# A nanobody against a Bacteroidota acyl carrier protein

The surface to be covered lies on an acyl carrier protein from Bacteroidota. It consists of a helical stretch, largely hydrophobic at one end and acidic at the other, together with a neighboring loop and the short helix after it.

Target: MDNKKLKETIISVVEDFFEDELEIEFDKSVTDCKLFGGDGPLDSMSLVTLLVNLEEVIEDEFNISLVLANEKAMSRRTSPFSRLNYLIDFILEEIQNSNEK

Starting nanobody: QVQLQESGGGLVQPGGSLRLSCAASGRTSNVRGMSWFRQAPGKEREFVAVALAGTGITFYADSVQGRFTVSRDDAKNTVYLQMNSLKPEDTAVYYCAILMRRSRGKLRFYWGQGTQVTVSA

Predicted starting complex, target first:
Amino acid sequence: MDNKKLKETIISVVEDFFEDELEIEFDKSVTDCKLFGGDGPLDSMSLVTLLVNLEEVIEDEFNISLVLANEKAMSRRTSPFSRLNYLIDFILEEIQNSNEK
Amino acid sequence: QVQLQESGGGLVQPGGSLRLSCAASGRTSNVRGMSWFRQAPGKEREFVAVALAGTGITFYADSVQGRFTVSRDDAKNTVYLQMNSLKPEDTAVYYCAILMRRSRGKLRFYWGQGTQVTVSA
């Protein structure tokens, strides 16, 4: 599995979501981009929408099935969805765990 | 094109219950989630609850957790919102919104017309 390519794909989906659905400029050079919670740009429903988007794109491009929008993760309200780098790390961990078949 | 029809709103006393329904018709094969939002006078529209397709996982706003229950009837393409222990602050127009796949990697909300819920002594 090419983690660099996966990371680039996640960032691209988030960039497209910010620009297309939120109409917010996205700077992919910012490593500490706020997402959900606090004064971040995502509310609960836009977060769920982004997560479902990520699940579908990752399955299409890497043939990996993930459930990111799950009740356990959403009930915590902050991490891992609070910042882009936390989200990327969370997805990489979930994929590494699922690769054990 | 998808069409949404909400029903079940009305006037109810504090502590009462209502059940909202939203039936989806037309092109419904790409529905990924069915949800409820609400908008009180002079306030921004806010998320209430969602039921995701496939997994059936549900999420709720903190303000309604434990009082409201969202459920789906897939055969009827219908989402329900059971609202218990209603408070005056629950007064709002309630909107059904469905999350649909437009194309690969693109999702969009489609909104109903809304149904009024009024909680008043």

Numbering runs sequentially along each chain, with no antibody scheme. All structures and outcomes are computed, and none has been confirmed by experiment. Each design is made from the best design so far and compared with it.

## CDR2 and CDR3

If L99Y is applied in the binder's CDR3, binding is predicted to go down. The swap offers an aromatic ring and a hydroxyl, but neither this design nor the starting one docks in a reliable position, so contacts cannot explain the result.

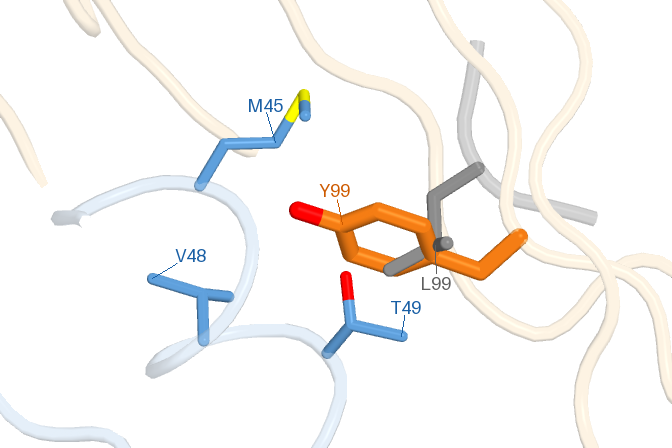
L99Y near target M45, V48 and T49, with the old side chain gray, the new one orange and target residues blue. The close-ups each come from a single predicted structure, whose polar contacts are dashed; the text follows the consensus of the predictions, so the two can differ.

With L52V applied in CDR2, predicted binding is reduced. Valine is a carbon shorter than leucine, but with the docking still uncertain we cannot say what it loses.

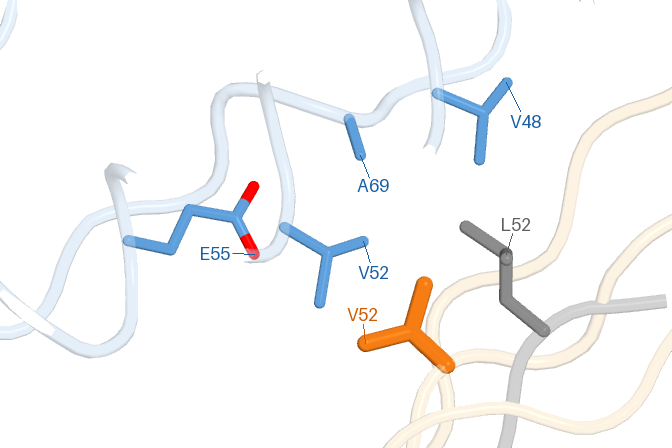
L52V beside target V48, V52, E55 and A69.

According to the prediction, F59Y in CDR2 makes the binder worse at holding the target. The swap adds only a hydroxyl, and there is no dependable complex in which to judge it.

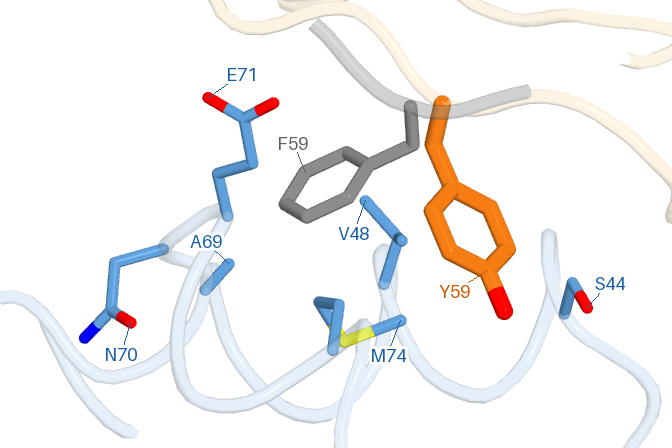
F59Y among target S44, V48, N70 and M74.

If T58S is applied in CDR2, binding is expected to stay about flat. Removing a methyl group leaves the docking unresolved, and threonine stays.

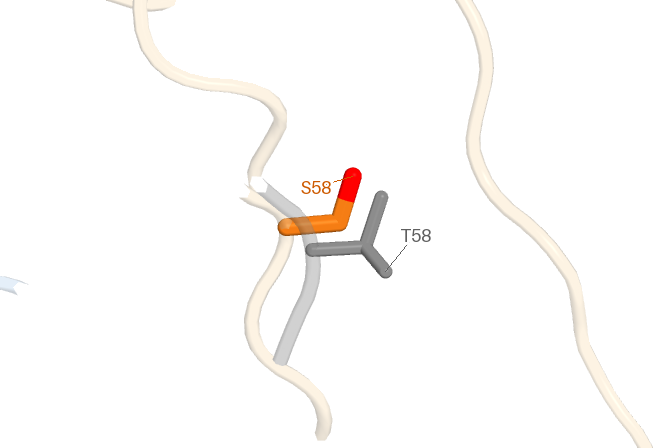
T58S, with no target residue close enough to draw.

With I57F/F59D/G105P applied, modelled binding is reduced. CDR2 gains a ring at one position and trades a ring for an acid at another, while proline restricts the CDR3 backbone. No trustworthy arrangement emerges, and the three effects cannot be separated.

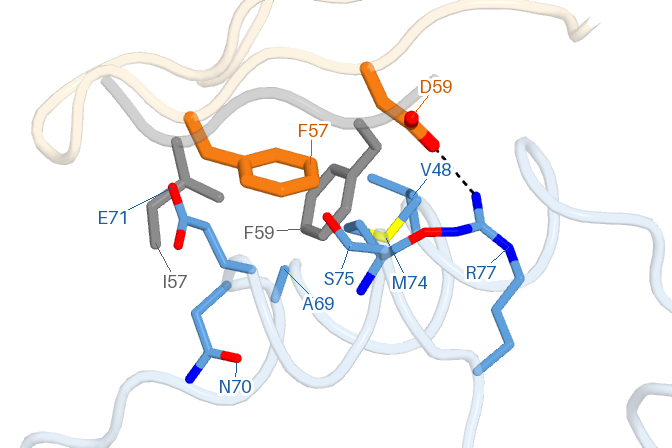
I57F and F59D near target V48, N70, E71 and M74.

The prediction is that L99V makes the binder worse at holding the target. This smaller CDR3 side chain also leaves the placement uncertain, so the starting sequence remains the best design so far.

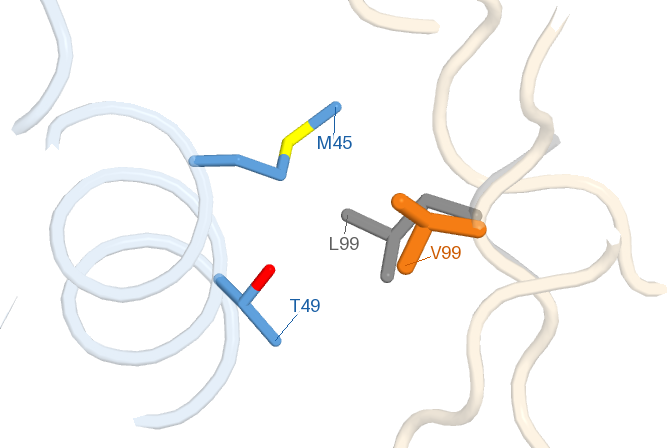
L99V near target M45 and T49.

If F109L is applied in CDR3, binding is predicted to go up. The nanobody now settles into a credible position, with its L109 just brushing target M45. So light a contact hardly explains the gain, but the swap is carried forward.

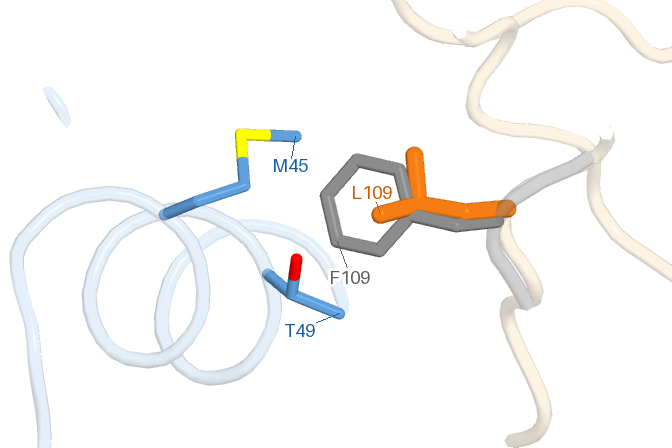
F109L beside target M45 and T49.

## The CDRs along the helix and loop

With G33L/I57L/L109F applied, predicted binding is enhanced. In CDR1, where glycine made no consistent contact, L33 grazes target M45 and V48. In CDR2, L57 lies against target N70 and E71, as isoleucine did. The restored F109 packs on target M45 and T49, more fully than leucine.

The nanobody also shifts. Its R32 and L99 meet target V52, and its L107 meets target E56, while its L52, T55 and F59 give up contacts. Better coverage of the helix may explain the gain, though no single swap can be credited. All three are kept.

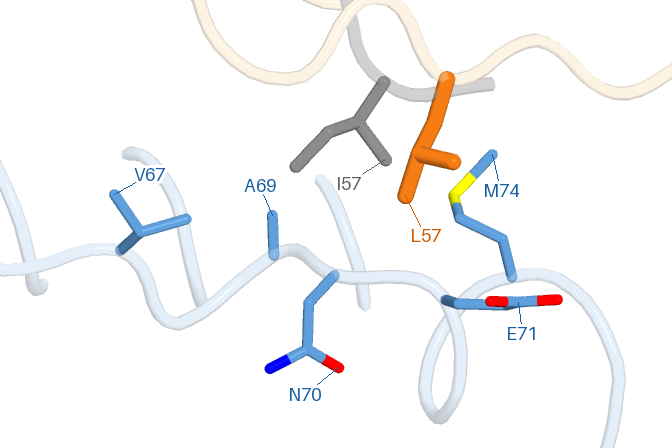
I57L beside target V67, A69, N70, E71 and M74.

According to the prediction, V50L/T55M/G105K makes the binder much worse at holding the target. In CDR2, L50 adds target V48 to its contact with M45, while M55 loses threonine's light touch on target V67 and A69. In CDR3, K105 forms a salt bridge with target E61, where glycine only skimmed the acidic end of the helix. The binder moves, and its K106 pairs with target D20, but its R104 leaves target D60 and its L107 leaves target V52. New salt bridges apparently need not repay a disturbed fit.

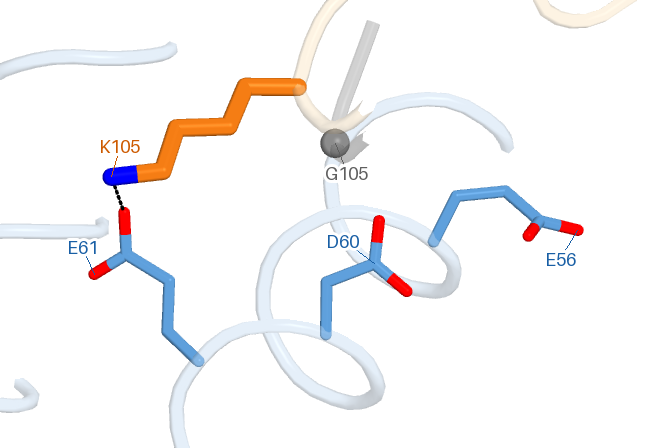
G105K near target E56, D60 and E61.

If L52V is applied now, binding is expected to go up. Binder L52 lay against target V48 and A69, and valine keeps only V48. However, binder L33 now nestles against target V48, T49 and V52, while binder L99 eases off that V52. The shorter side chain may let CDR1 sit closer. The same swap fared worse in the starting sequence, which lacked L33, so its value seems to depend on its surroundings. This time it is kept.

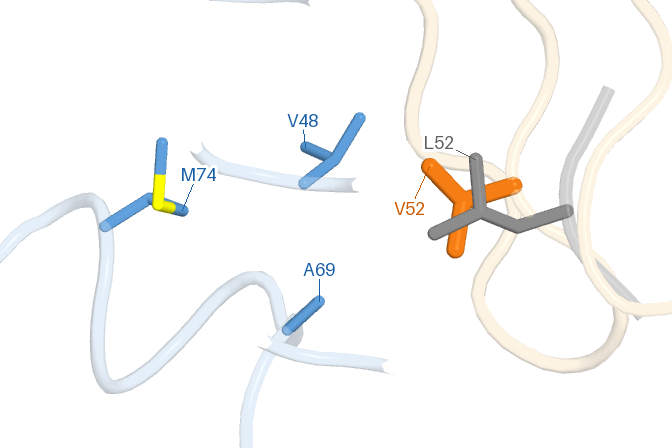
L52V beside target V48, A69 and M74.

With L57F applied in CDR2, modelled binding is reduced. The ring meets the same target residues as leucine: N70, E71 and M74. Elsewhere, binder V52 loses target V48, binder R101 replaces R104 as the partner of target D60, and the binder's G105 backbone hydrogen bond moves from target E56 to D60. The extra bulk may nudge the whole interface.

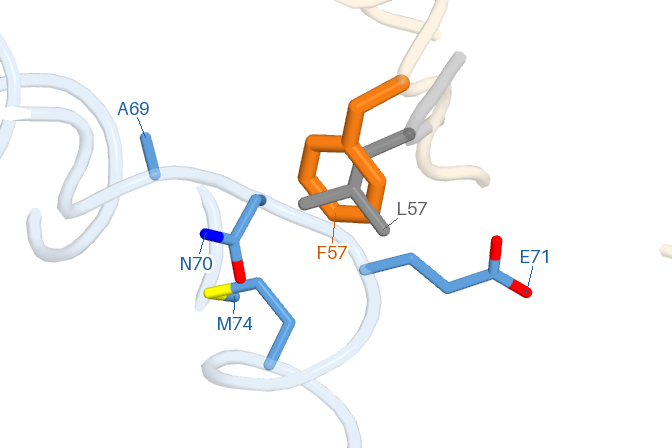
L57F against target A69, N70, E71 and M74.

The prediction is that L57N/S103D/R104F makes the binder worse at holding the target. Its N57 hydrogen-bonds to the backbone of target A69 and E71 but loses leucine's contact with M74. In CDR3, S103 had grazed target E56, and R104 had bonded to the target's E59 backbone and paired with D60. Neither replacement holds a contact. Despite new hydrogen bonds, including binder N30 to target E56, packing along the helix thins. Trading a positive charge for a negative one near the acidic patch plausibly adds to the loss.

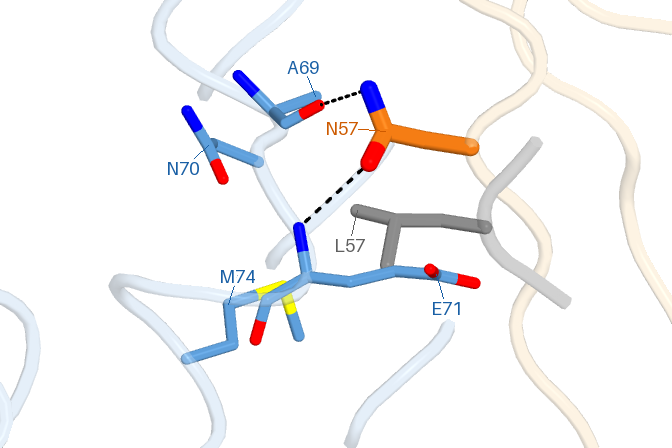
L57N beside target A69, N70, E71 and M74.

If L99I is applied in CDR3, binding is predicted to go down sharply. Leucine lightly touched target T49 and V52. Isoleucine presses on T49, but the nanobody shifts: its L33 and V52 lose target V48, its framework F37 loses target M45, and its R104 reaches target T9. Isoleucine branches next to the backbone, as does the valine that also fared worse here, so that shape may fit poorly.

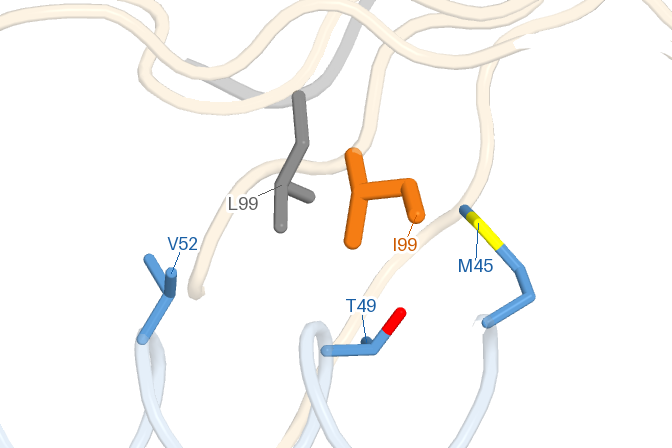
L99I near target M45, T49 and V52.

## CDR3 and the acidic patch

With L57D/R104D/L107R applied, predicted binding is greatly reduced. No reliable docking remains. The swaps remove binder L57 from target N70, E71 and M74, binder R104 from target E59 and D60, and binder L107 from target V52, N53 and E56. Both new aspartates replace residues that faced target acids, so repulsion is a plausible contributor.

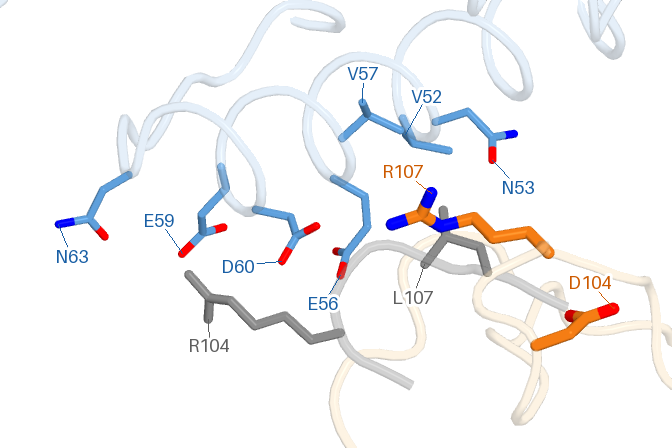
L107R and R104D laid onto the earlier design's pose, near target V52, N53, E56, E59 and D60.

According to the prediction, G105K/K106N/F109W makes the binder much worse at holding the target. Its G105 had a backbone hydrogen bond to target E56, which its K106 also brushed, and neither new residue keeps a contact. The larger W109 retains target M45 but loses T49. Binder R101 gains a salt bridge to target D60, while binder R32 and R104 lose theirs to E56 and D60. Any of the three swaps could be responsible.

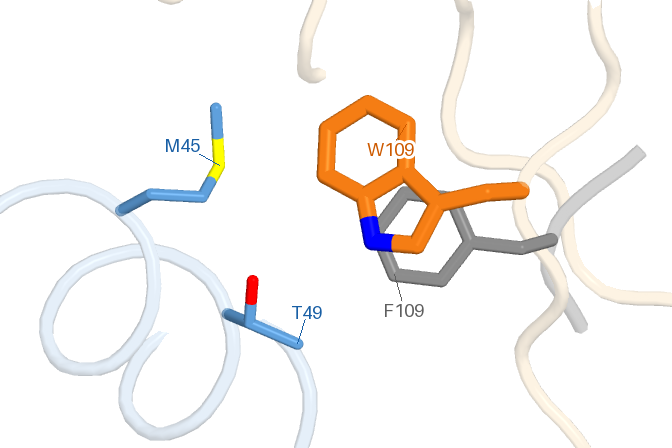
F109W beside target M45 and T49.

If S35G/R101K/G105A is applied, binding is expected to fall steeply. In CDR1, G35 loses serine's faint contact with target M45. Binder K101 pairs with target E56, as arginine did, and adds D60, but A105 lacks glycine's backbone bond to E56. Binder L33, V52 and L57 each lose a hydrophobic contact. Every replacement of G105 has come in a weaker design, hinting that the loop needs glycine's flexibility, although none was tested alone.

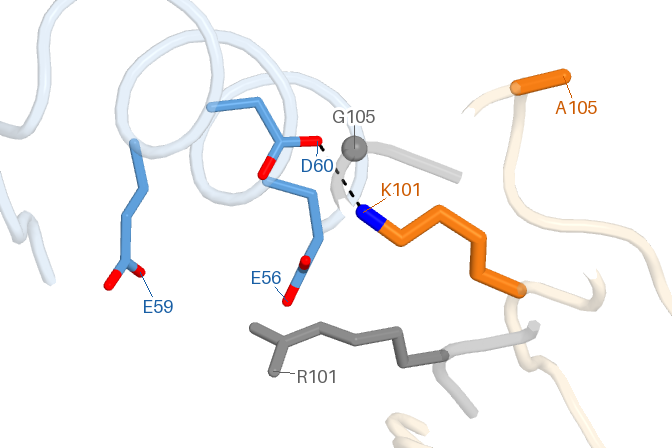
R101K and G105A near target E56, E59 and D60.

## The middle of the helix and its flanks

With G54A/F59I/L99Y applied, modelled binding is enhanced. Like glycine before it, binder A54 makes no lasting contact. Binder I59 keeps phenylalanine's packing on target S44 and V48 but gives up M74. Binder Y99 rests on target T49 and V52, which leucine only grazed, and hydrogen-bonds to target N53. CDR2 also engages the target's loop: binder V52 moves from V48 to A69, and binder T55 bonds to the A69 backbone and lies against N70.

Tyrosine seems suited to a spot that is part hydrophobic and part polar. Yet L99Y alone fared worse in the starting sequence, so any benefit depends on context, and the credit belongs to the group. All three swaps are kept.

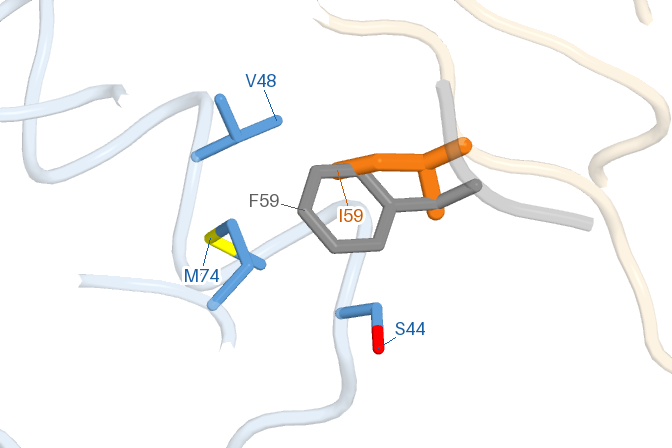
F59I beside target S44, V48 and M74.

The prediction is that N30H in CDR1 makes the binder no better or worse at holding the target. Histidine hydrogen-bonds to target E56 just as asparagine does, and added packing of binder R104 on target D60 makes little difference. Asparagine stays.

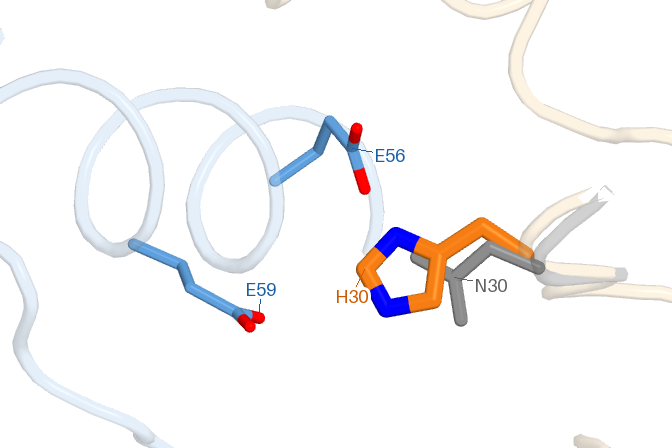
N30H near target E56 and E59.

## What this surface asks of a binder

The best design overall carries G33L/L52V/G54A/I57L/F59I/L99Y. It is predicted to bind far better than the starting nanobody, with a confidently modelled interface.

Its sequence: QVQLQESGGGLVQPGGSLRLSCAASGRTSNVRLMSWFRQAPGKEREFVAVAVAATGLTIYADSVQGRFTVSRDDAKNTVYLQMNSLKPEDTAVYYCAIYMRRSRGKLRFYWGQGTQVTVSA

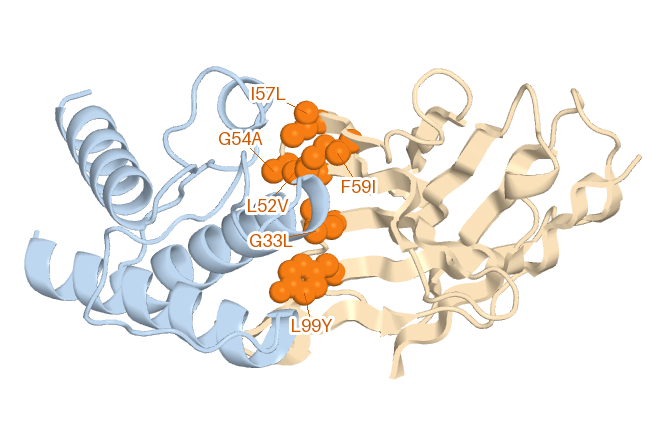
The whole final complex, with the target pale blue, the binder pale orange and side chains that differ from the start as orange spheres.

The predictions favor hydrophobic cover for target M45, V48, T49 and V52. Binder F37, F47, V50 and F109 surround M45, while L33, I59, Y99 and L107 continue along the helix, with Y99 also bonding to target N53. At the target's A69 to E71, they favor moderate side chains: binder V52 and L57 for packing, and T55 for a backbone hydrogen bond.

Opposite the acidic patch, they favor positive charge. Binder R32 pairs with target E55, E56 and E59, R101 with E56, and R104 with D60. Binder position 30 accepts either asparagine or histidine as a hydrogen-bond partner for target E56.

They disfavor phenylalanine at binder position 57 and valine or isoleucine at 99. On weaker evidence from combined swaps, they also disfavor acids facing the target's acids, and the loss of binder R104 or G105. Above all, they favor preserving the hydrophobic fit, since extra salt bridges repeatedly fail to make up for disturbing it.